# Design review: a nanobody against an Asp23/Gls24 family protein

The binder covered a patch of helices and adjoining loops on an Asp23/Gls24 family envelope stress response protein from Mycoplasmatota, where nonpolar side chains lay among charged and polar ones. All structures and binding effects described here were computed, and none is an experimental finding.

Target sequence: MIEELRNSLLEKISLIPGIYGFTSINSDESELLGKSEWDKSIIIIKGNNGLKINLAVIILFSINTKATIKEVSSLVEYFLTSNNLKLESLNIHVKGVKL

Starting nanobody (VHH), numbered sequentially rather than by an antibody scheme: EVQLVESGGGLVQAGGFLRLSCELRGSTFGLYTLAWFRQAPGKEREFVAGMLFETHYAEFVKGRFTISRDNAKSTVYLQMSSLKPEDTAIYFCARSDNFGGPHLSGPDTYWGRGTQVTVSS

Backbone model:
Amino acid sequence: MIEELRNSLLEKISLIPGIYGFTSINSDESELLGKSEWDKSIIIIKGNNGLKINLAVIILFSINTKATIKEVSSLVEYFLTSNNLKLESLNIHVKGVKL
Amino acid sequence: EVQLVESGGGLVQAGGFLRLSCELRGSTFGLYTLAWFRQAPGKEREFVAGMLFETHYAEFVKGRFTISRDNAKSTVYLQMSSLKPEDTAIYFCARSDNFGGPHLSGPDTYWGRGTQVTVSS
Repeated sequence: MIEELRNSLLEKISLIPGIYGFTSINSDESELLGKSEWDKSIIIIKGNNGLKINLAVIILFSINTKATIKEVSSLVEYFLTSNNLKLESLNIHVKGVKL
Repeated sequence: EVQLVESGGGLVQAGGFLRLSCELRGSTFGLYTLAWFRQAPGKEREFVAGMLFETHYAEFVKGRFTISRDNAKSTVYLQMSSLKPEDTAIYFCARSDNFGGPHLSGPDTYWGRGTQVTVSS
């Protein structure tokens, strides 16, 4: 079920050192979401060649941003492959930066 | 049950080298982030380096430190080079298995006791 996969994916992404937290994809980019509202940070759509994923994050400035973004991509690919799913596109929206 | 034991700290001159080790005792099952943090007297604990699928470094590291692991020995390392007096701190190993938001500070983050690194000028 996509909803259960979504929650598990967000839990894994929260392990990434440069991710400060999640924020709403459609509203105030500076508001840190509590765990019960993390689903507002992500949109997952089934496309023709796999899943299209849009994710809104707040990152830590003090950690290398390139490594952080690359890790999100690596983790999403690992997670989808582990569930016999394919990734068509991943868009990571950096809506805030924590200093 | 999960325990982290740091070693390898000590006194070293500026420009010197040091390798910190952190032995992971207990269950190593699952996906988790391993990290090194440091804390100087009177300062907040700060992230130094971490690894999951990629390696991550604080900006102040500027290529001087390398995090790595040896799964056969259940050990994570921090190879430190070009050490500066401002690197003087207690260095802590940490493991996070699940949610800490804003990150590694969550309820399932395990911390070692720390190992002292002192860099003399």

CDR2 supplied much of the starting interface. Binder residues 52, 53, 54 and 56 gathered around the helix bearing target E71, while the backbones of binder Y57 and E59 paired with target N64 and S62. In CDR1, T33 hydrogen-bonded to the backbone of target L15, and framework F47 rested on target P17 and I63. Each variant was built on and compared with the reference, the best design up to that point.

## 1. L52N+F99N

Adding L52N+F99N to the binder was predicted to make binding far weaker. L52 in CDR2 had rested against target E71, and F99 in CDR3 against target E11, K35 and W38. The variant could not be placed reliably on the target. Trading hydrophobic side chains for polar amides probably cost packing, though neither substitution was isolated. The starting design remained the reference.

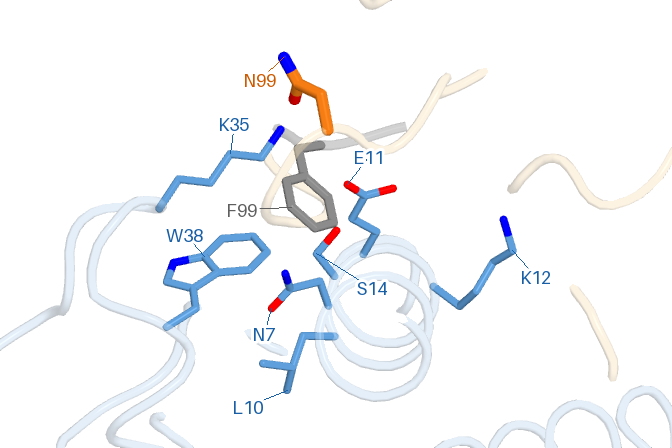
F99N laid onto the earlier pose near target E11, K35 and W38, with the old side chain gray, the new one orange and target residues blue. Only one of the repeated predictions is pictured each time, with dashes for its possible hydrogen bonds; the text counts only contacts that most of the models share.

## 2. N98L+H103Y

Bearing N98L+H103Y in CDR3, the binder was modelled to bind less strongly. N98 had only grazed target L15, whereas L98 packed against it and made a backbone hydrogen bond to target K12. Y103 gave up the histidine's contact with target L60 and merely brushed target L5, S8 and N83.

The binder shifted, gaining packing through F53 and F99 but losing the hydrogen bonds from E54 to target S74 and from Y57 to target N64. Those losses may have outweighed the gains, and the pair was dropped.

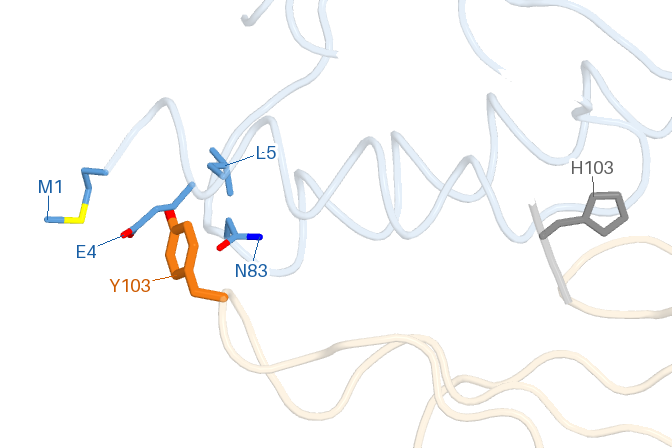
H103Y near target L5 and N83, with the old binder laid onto the new pose.

## 3. E59K+G100K

With E59K+G100K installed, the nanobody was expected to be a superior binder. In CDR2, K59 kept the glutamate's backbone pairing and packing with target S62, and added packing on target F61 and I63 and a hydrogen bond to the F61 backbone. Lysine plausibly suited this loop because its long chain ends in a donor for backbone carbonyls. In CDR3, G100 had skimmed target S14, while K100 found no lasting partner. The contacts pointed to position 59 without proving its role, and both substitutions entered the reference.

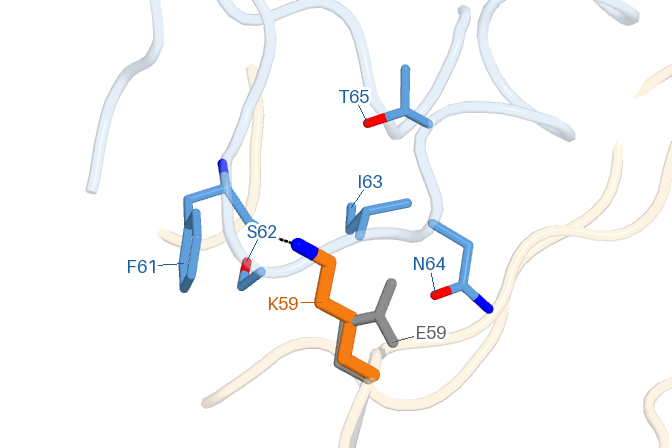
E59K beside target F61, S62, I63 and N64.

## 4. F53I+D97L

Introducing F53I+D97L weakened predicted binding. Like the phenylalanine, I53 lay against target S74, L75 and Y78 and bonded through its backbone to target E71. In CDR3, L97 lost the aspartate's faint contact with target L15. These small differences did not explain the decline, and neither substitution was kept.

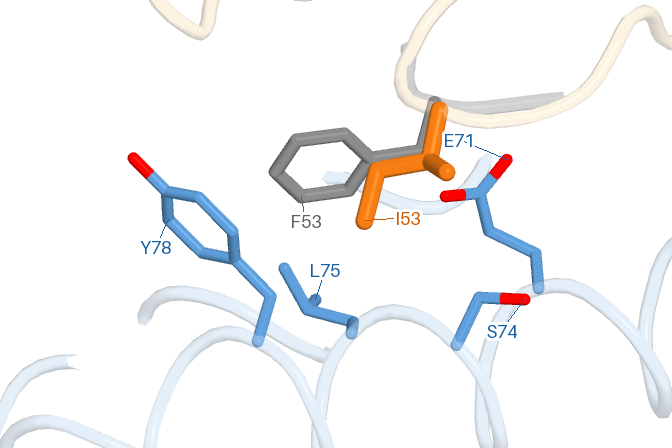
F53I against target S74, L75 and Y78.

## 5. H56S

Carrying H56S, the binder was computed to bind far less strongly. The CDR2 histidine had fitted against target P17, A67 and E71 and hydrogen-bonded to E71, while serine reached only P17. Binder L52, Y57 and F99 also lost interactions with target E71, N64 and L15, respectively. The ring apparently filled space and supplied a polar partner in a way that steadied the wider interface. H56 stayed.

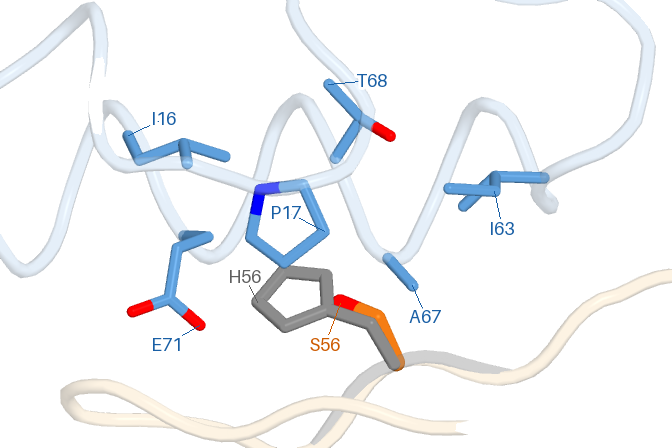
H56S among target P17, A67 and E71.

## 6. N98T+P102M

With N98T+P102M in CDR3, the nanobody was predicted to be an inferior binder. T98 grazed target L15 as asparagine had. P102 only skimmed target L60 in the reference, and M102 lightly touched target P17 and L60. Losing proline's rigidity may have mattered, but the contacts gave no clear cause. The reference was unchanged.

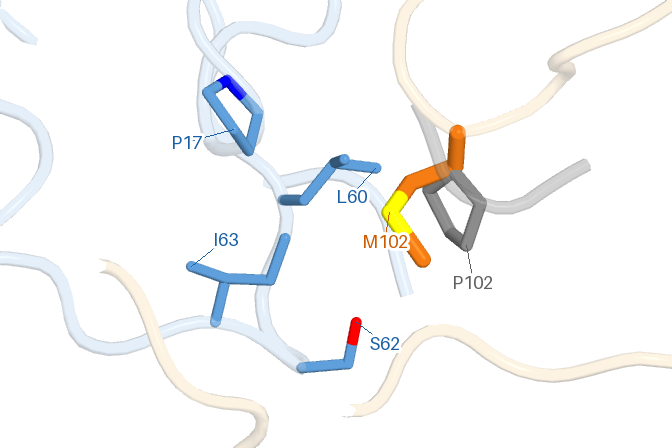
P102M near target P17 and L60.

## 7. T33K+F53T

Adding T33K+F53T was expected to make binding much weaker. T33 had bonded to the backbone of target L15 and packed on target P17, while F53 had covered target S74, L75 and Y78. No dependable binding mode emerged. Lysine may have been too long for the threonine's place, or threonine too small and polar to replace the ring. Both were discarded.

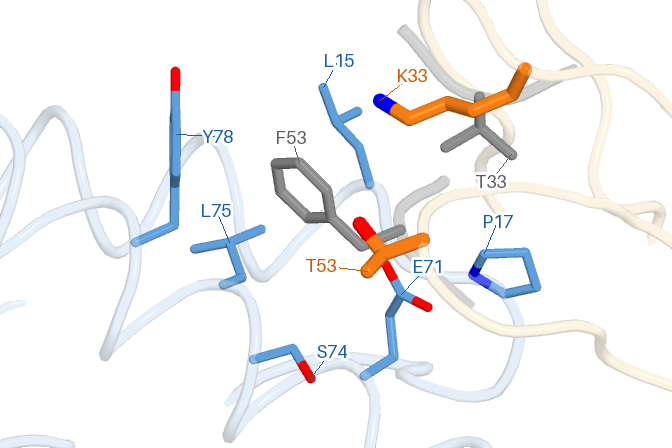
T33K+F53T with target L15, P17, L75 and Y78.

## 8. L52I

Bearing L52I, the binder was predicted to bind more strongly. Leucine had packed only on target E71, whereas isoleucine also reached target L15, I16 and L75. Binder L31 gained contact with target L75 as well. Since the two side chains are isomers, shape was the likely cause: branching nearer the backbone seemed to fit this hydrophobic patch better. The variant became the reference.

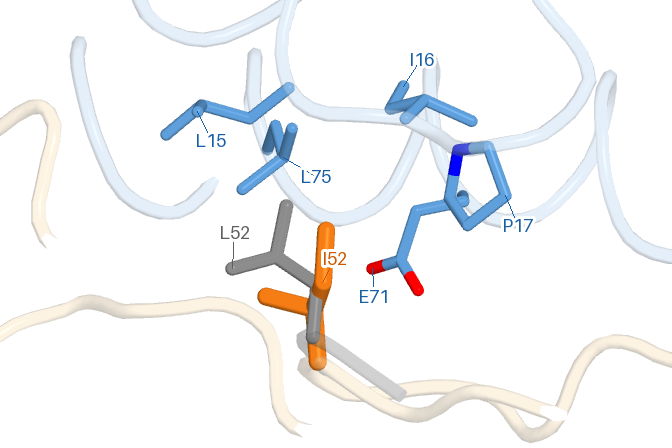
L52I among target L15, I16, E71 and L75.

## 9. F53L+L104F

With F53L+L104F installed, the nanobody was modelled as a far poorer binder. L53 preserved the phenylalanine's contacts, and CDR3 position 104 had no stable target contact before or after. Elsewhere, binder E54 gained packing on target S74 but lost its salt bridge to target K70. Binder H56 lost its hydrogen bond to target E71, and binder L31 left target L75. The damage thus appeared indirect, and the pair was rejected.

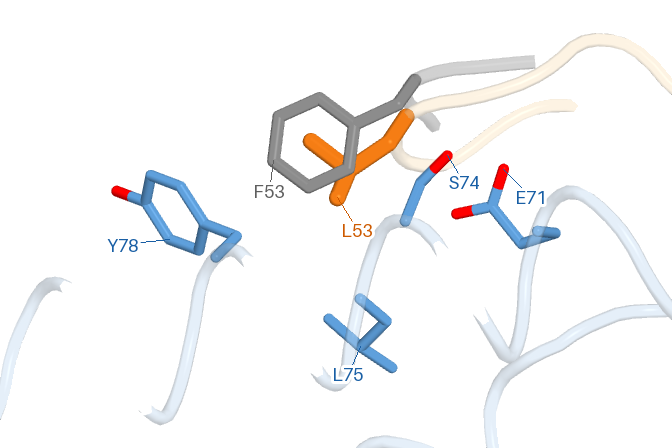
F53L, from the paired variant, near target S74, L75 and Y78.

## 10. F53L

Adding F53L alone made no appreciable difference to predicted binding. Leucine again kept the packing on target S74, L75 and Y78 and the backbone bond to target E71, while binder E54 gained packing on S74. An aromatic ring therefore seemed dispensable here, which implicated L104F, alone or in combination, in the previous decline. The reference kept F53.

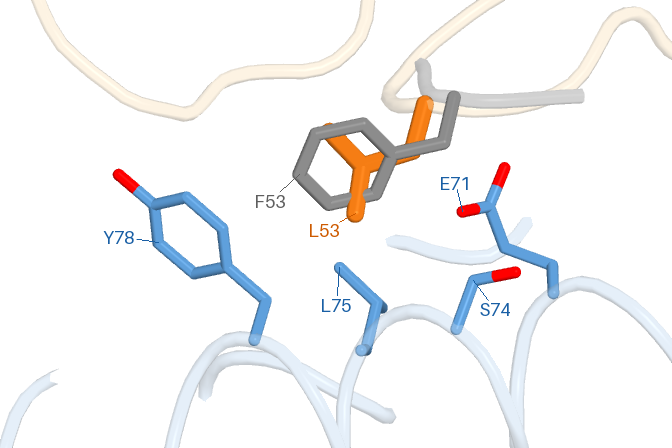
F53L alone beside target E71, S74, L75 and Y78.

## 11. I52R+S105E

Carrying I52R+S105E, the binder was expected to bind far less strongly. I52 had nestled against target L15, I16, E71 and L75, while S105 in CDR3 had no consistent partner. The modelled complex was too uncertain to interpret. A long, charged arginine in a mostly nonpolar site was the likelier culprit, although S105E could not be cleared. Neither was carried forward.

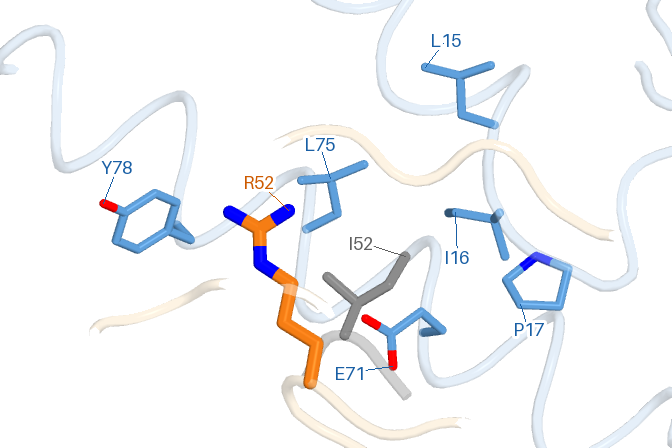
I52R with target L15, I16, E71 and L75.

## 12. E54F

With E54F in CDR2, the nanobody was computed to be a roughly equivalent binder. Phenylalanine gave up the salt bridge to target K70 and the hydrogen bond to target S74, but packed on target K70, E71 and S74 and kept the backbone bond to E71. Binder F53 lost contact with S74, while CDR3 gained packing on target S14 and W38. New packing may have offset the polar losses. E54 was retained.

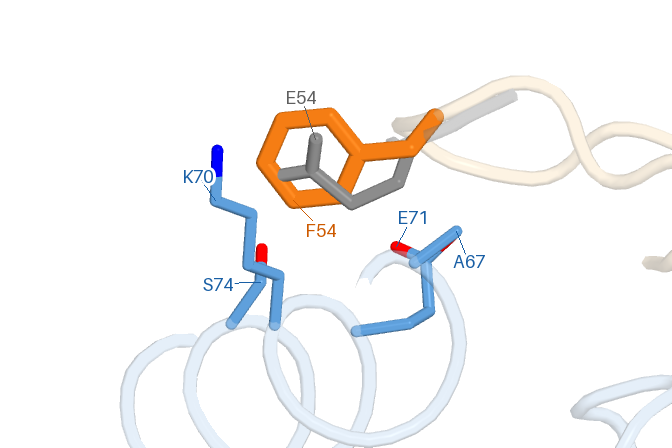
E54F beside target K70, E71 and S74.

## 13. E54R

Introducing E54R left predicted binding about the same. Arginine preserved the packing on target K70 and E71, the backbone bond to E71 and the hydrogen bond to target S74, losing only the salt bridge. Tolerance of a reversed charge suggested that the bridge contributed little. The reference stood.

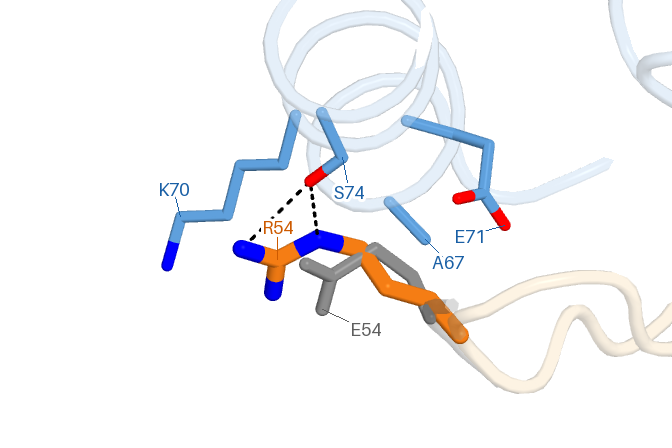
E54R beside target K70, E71 and S74.

## 14. K59E

Bearing the reversion K59E, the binder was predicted to bind less strongly. Glutamate kept the contacts with target S62, but lost the hydrogen bond to the target F61 backbone and the packing on target F61, I63 and N64. Because binder K100 was unchanged, this isolated a benefit from K59, which was kept.

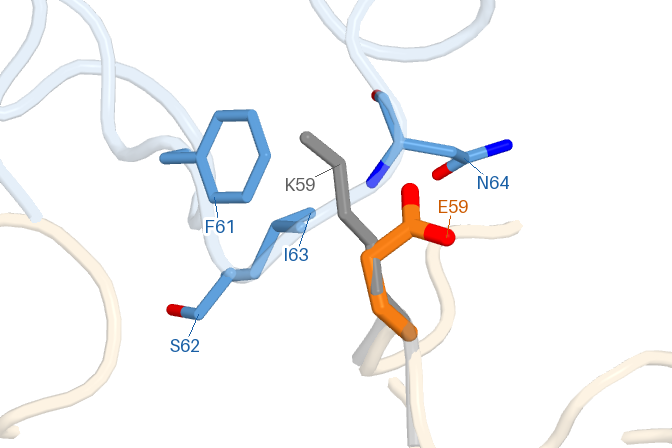
K59E along target F61, S62, I63 and N64.

## 15. A58H

With A58H installed in CDR2, the nanobody was expected to be a comparable binder. Alanine had brushed target S62 and I63, and histidine packed on S62. CDR3 gained contacts with target L15, I16 and W38, but binder K59 lost its packing on target F61, I63 and N64. The changes seemed to cancel, and A58 stayed.

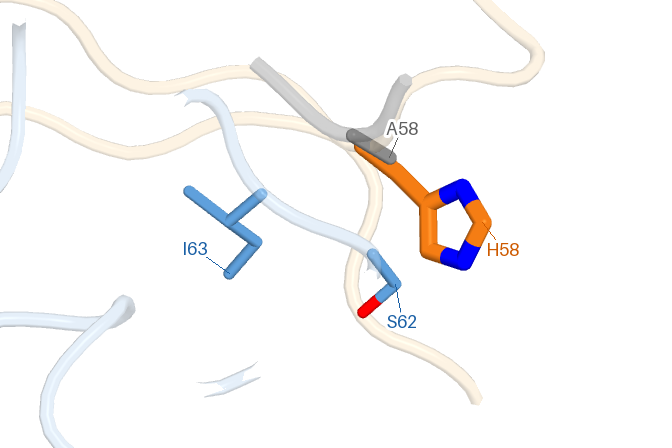
A58H near target S62 and I63.

## 16. I52Y+E54Y

Adding I52Y+E54Y was computed to make binding far weaker. Y52 still touched target L15, I16 and E71 and gained a hydrogen bond to the target K12 backbone, but no longer reached target L75. Y54 kept hydrogen bonds to target E71 and S74 while losing target K70. Binder L31 and F53 also came away from target L75 and S74, respectively. Since position 54 had tolerated large residues, excess bulk at 52 was the more plausible cause, though it was not isolated. The pair was dropped.

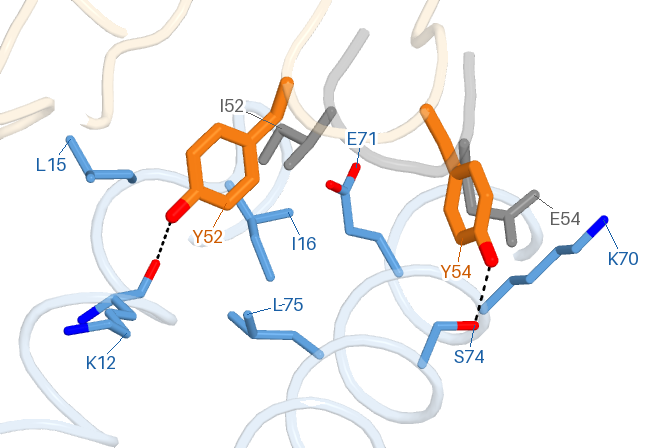
I52Y+E54Y among target K12, L15, K70, E71 and L75.

## 17. K100H

Carrying K100H, the binder was modelled to bind with essentially unchanged strength. The CDR3 lysine had no persistent contact, whereas histidine packed on target E11 and hydrogen-bonded to target K35. These peripheral contacts apparently added little, and K100 remained.

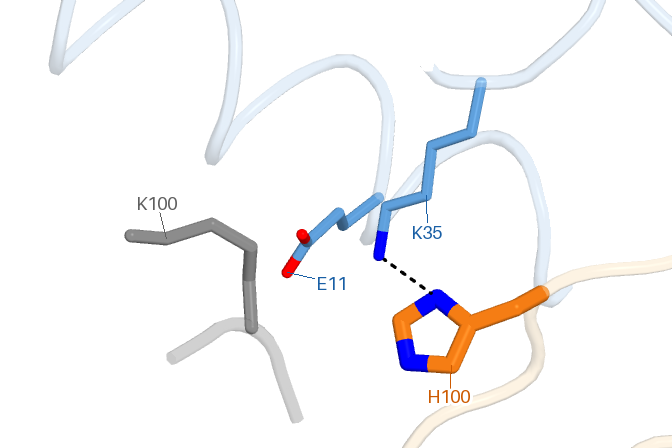
K100H near target E11 and K35, with the old binder laid onto the new pose.

## 18. T55N

With T55N in place, the nanobody was predicted to be an equivalent binder. Both small polar side chains only grazed target A67, consistent with a minor role for this CDR2 position. The substitution was not adopted.

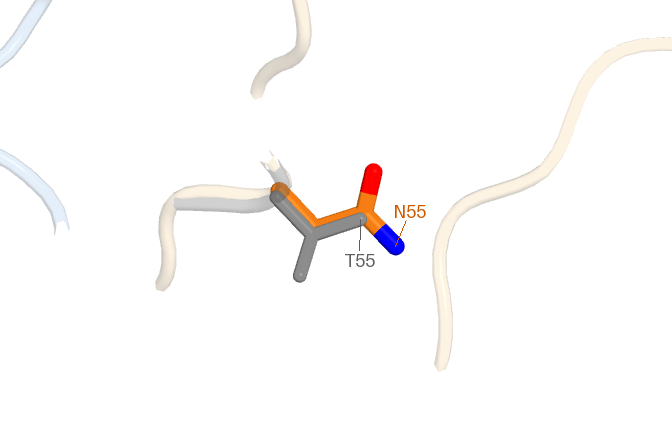
T55N, with no target residue close enough to be drawn.

## The best design and what the target favored

The best design was variant 8, carrying L52I+E59K+G100K. It was predicted to bind far better than the start, and its interface was modelled with confidence.

Final sequence: EVQLVESGGGLVQAGGFLRLSCELRGSTFGLYTLAWFRQAPGKEREFVAGMIFETHYAKFVKGRFTISRDNAKSTVYLQMSSLKPEDTAIYFCARSDNFKGPHLSGPDTYWGRGTQVTVSS

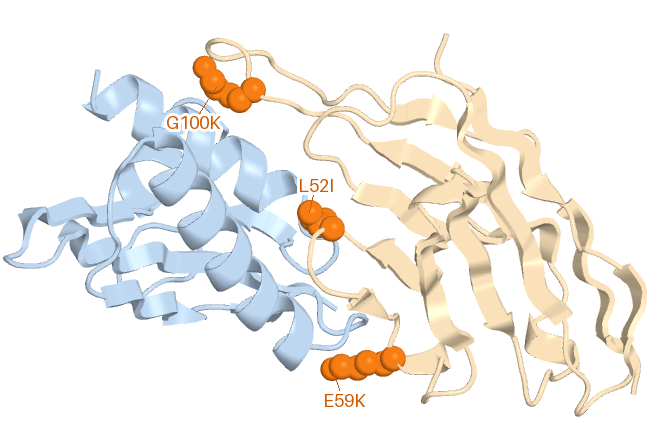
The whole final complex, with the target pale blue, the binder pale orange and the side chains of L52I+E59K+G100K as orange spheres.

The predictions favored an interface carried by three CDR2 side chains. Position 52 did best with a compact, branched hydrophobe, isoleucine, against target L15, I16 and L75. Position 56 favored histidine, spanning target P17 and A67 while bonding to target E71. Position 59 favored lysine, lying along the target loop and donating a hydrogen bond to the F61 backbone. Binder L31, T33, F47 and Y57 made supporting contacts, though none was tested alone.

Binder position 53 accepted phenylalanine or leucine against target L75 and Y78. Position 54 accepted acidic, basic or aromatic side chains, all of which kept its backbone bond to target E71. The single substitutions at 55, 58 and 100 made little difference.

The predictions argued directly against shrinking binder H56 to serine or returning position 59 to glutamate. On the less certain evidence of paired substitutions, they also disfavored polar, charged or bulky residues at 52, T33K+F53T, phenylalanine at 104, and CDR3 changes that gained local contacts at the expense of CDR2's hydrogen bonds.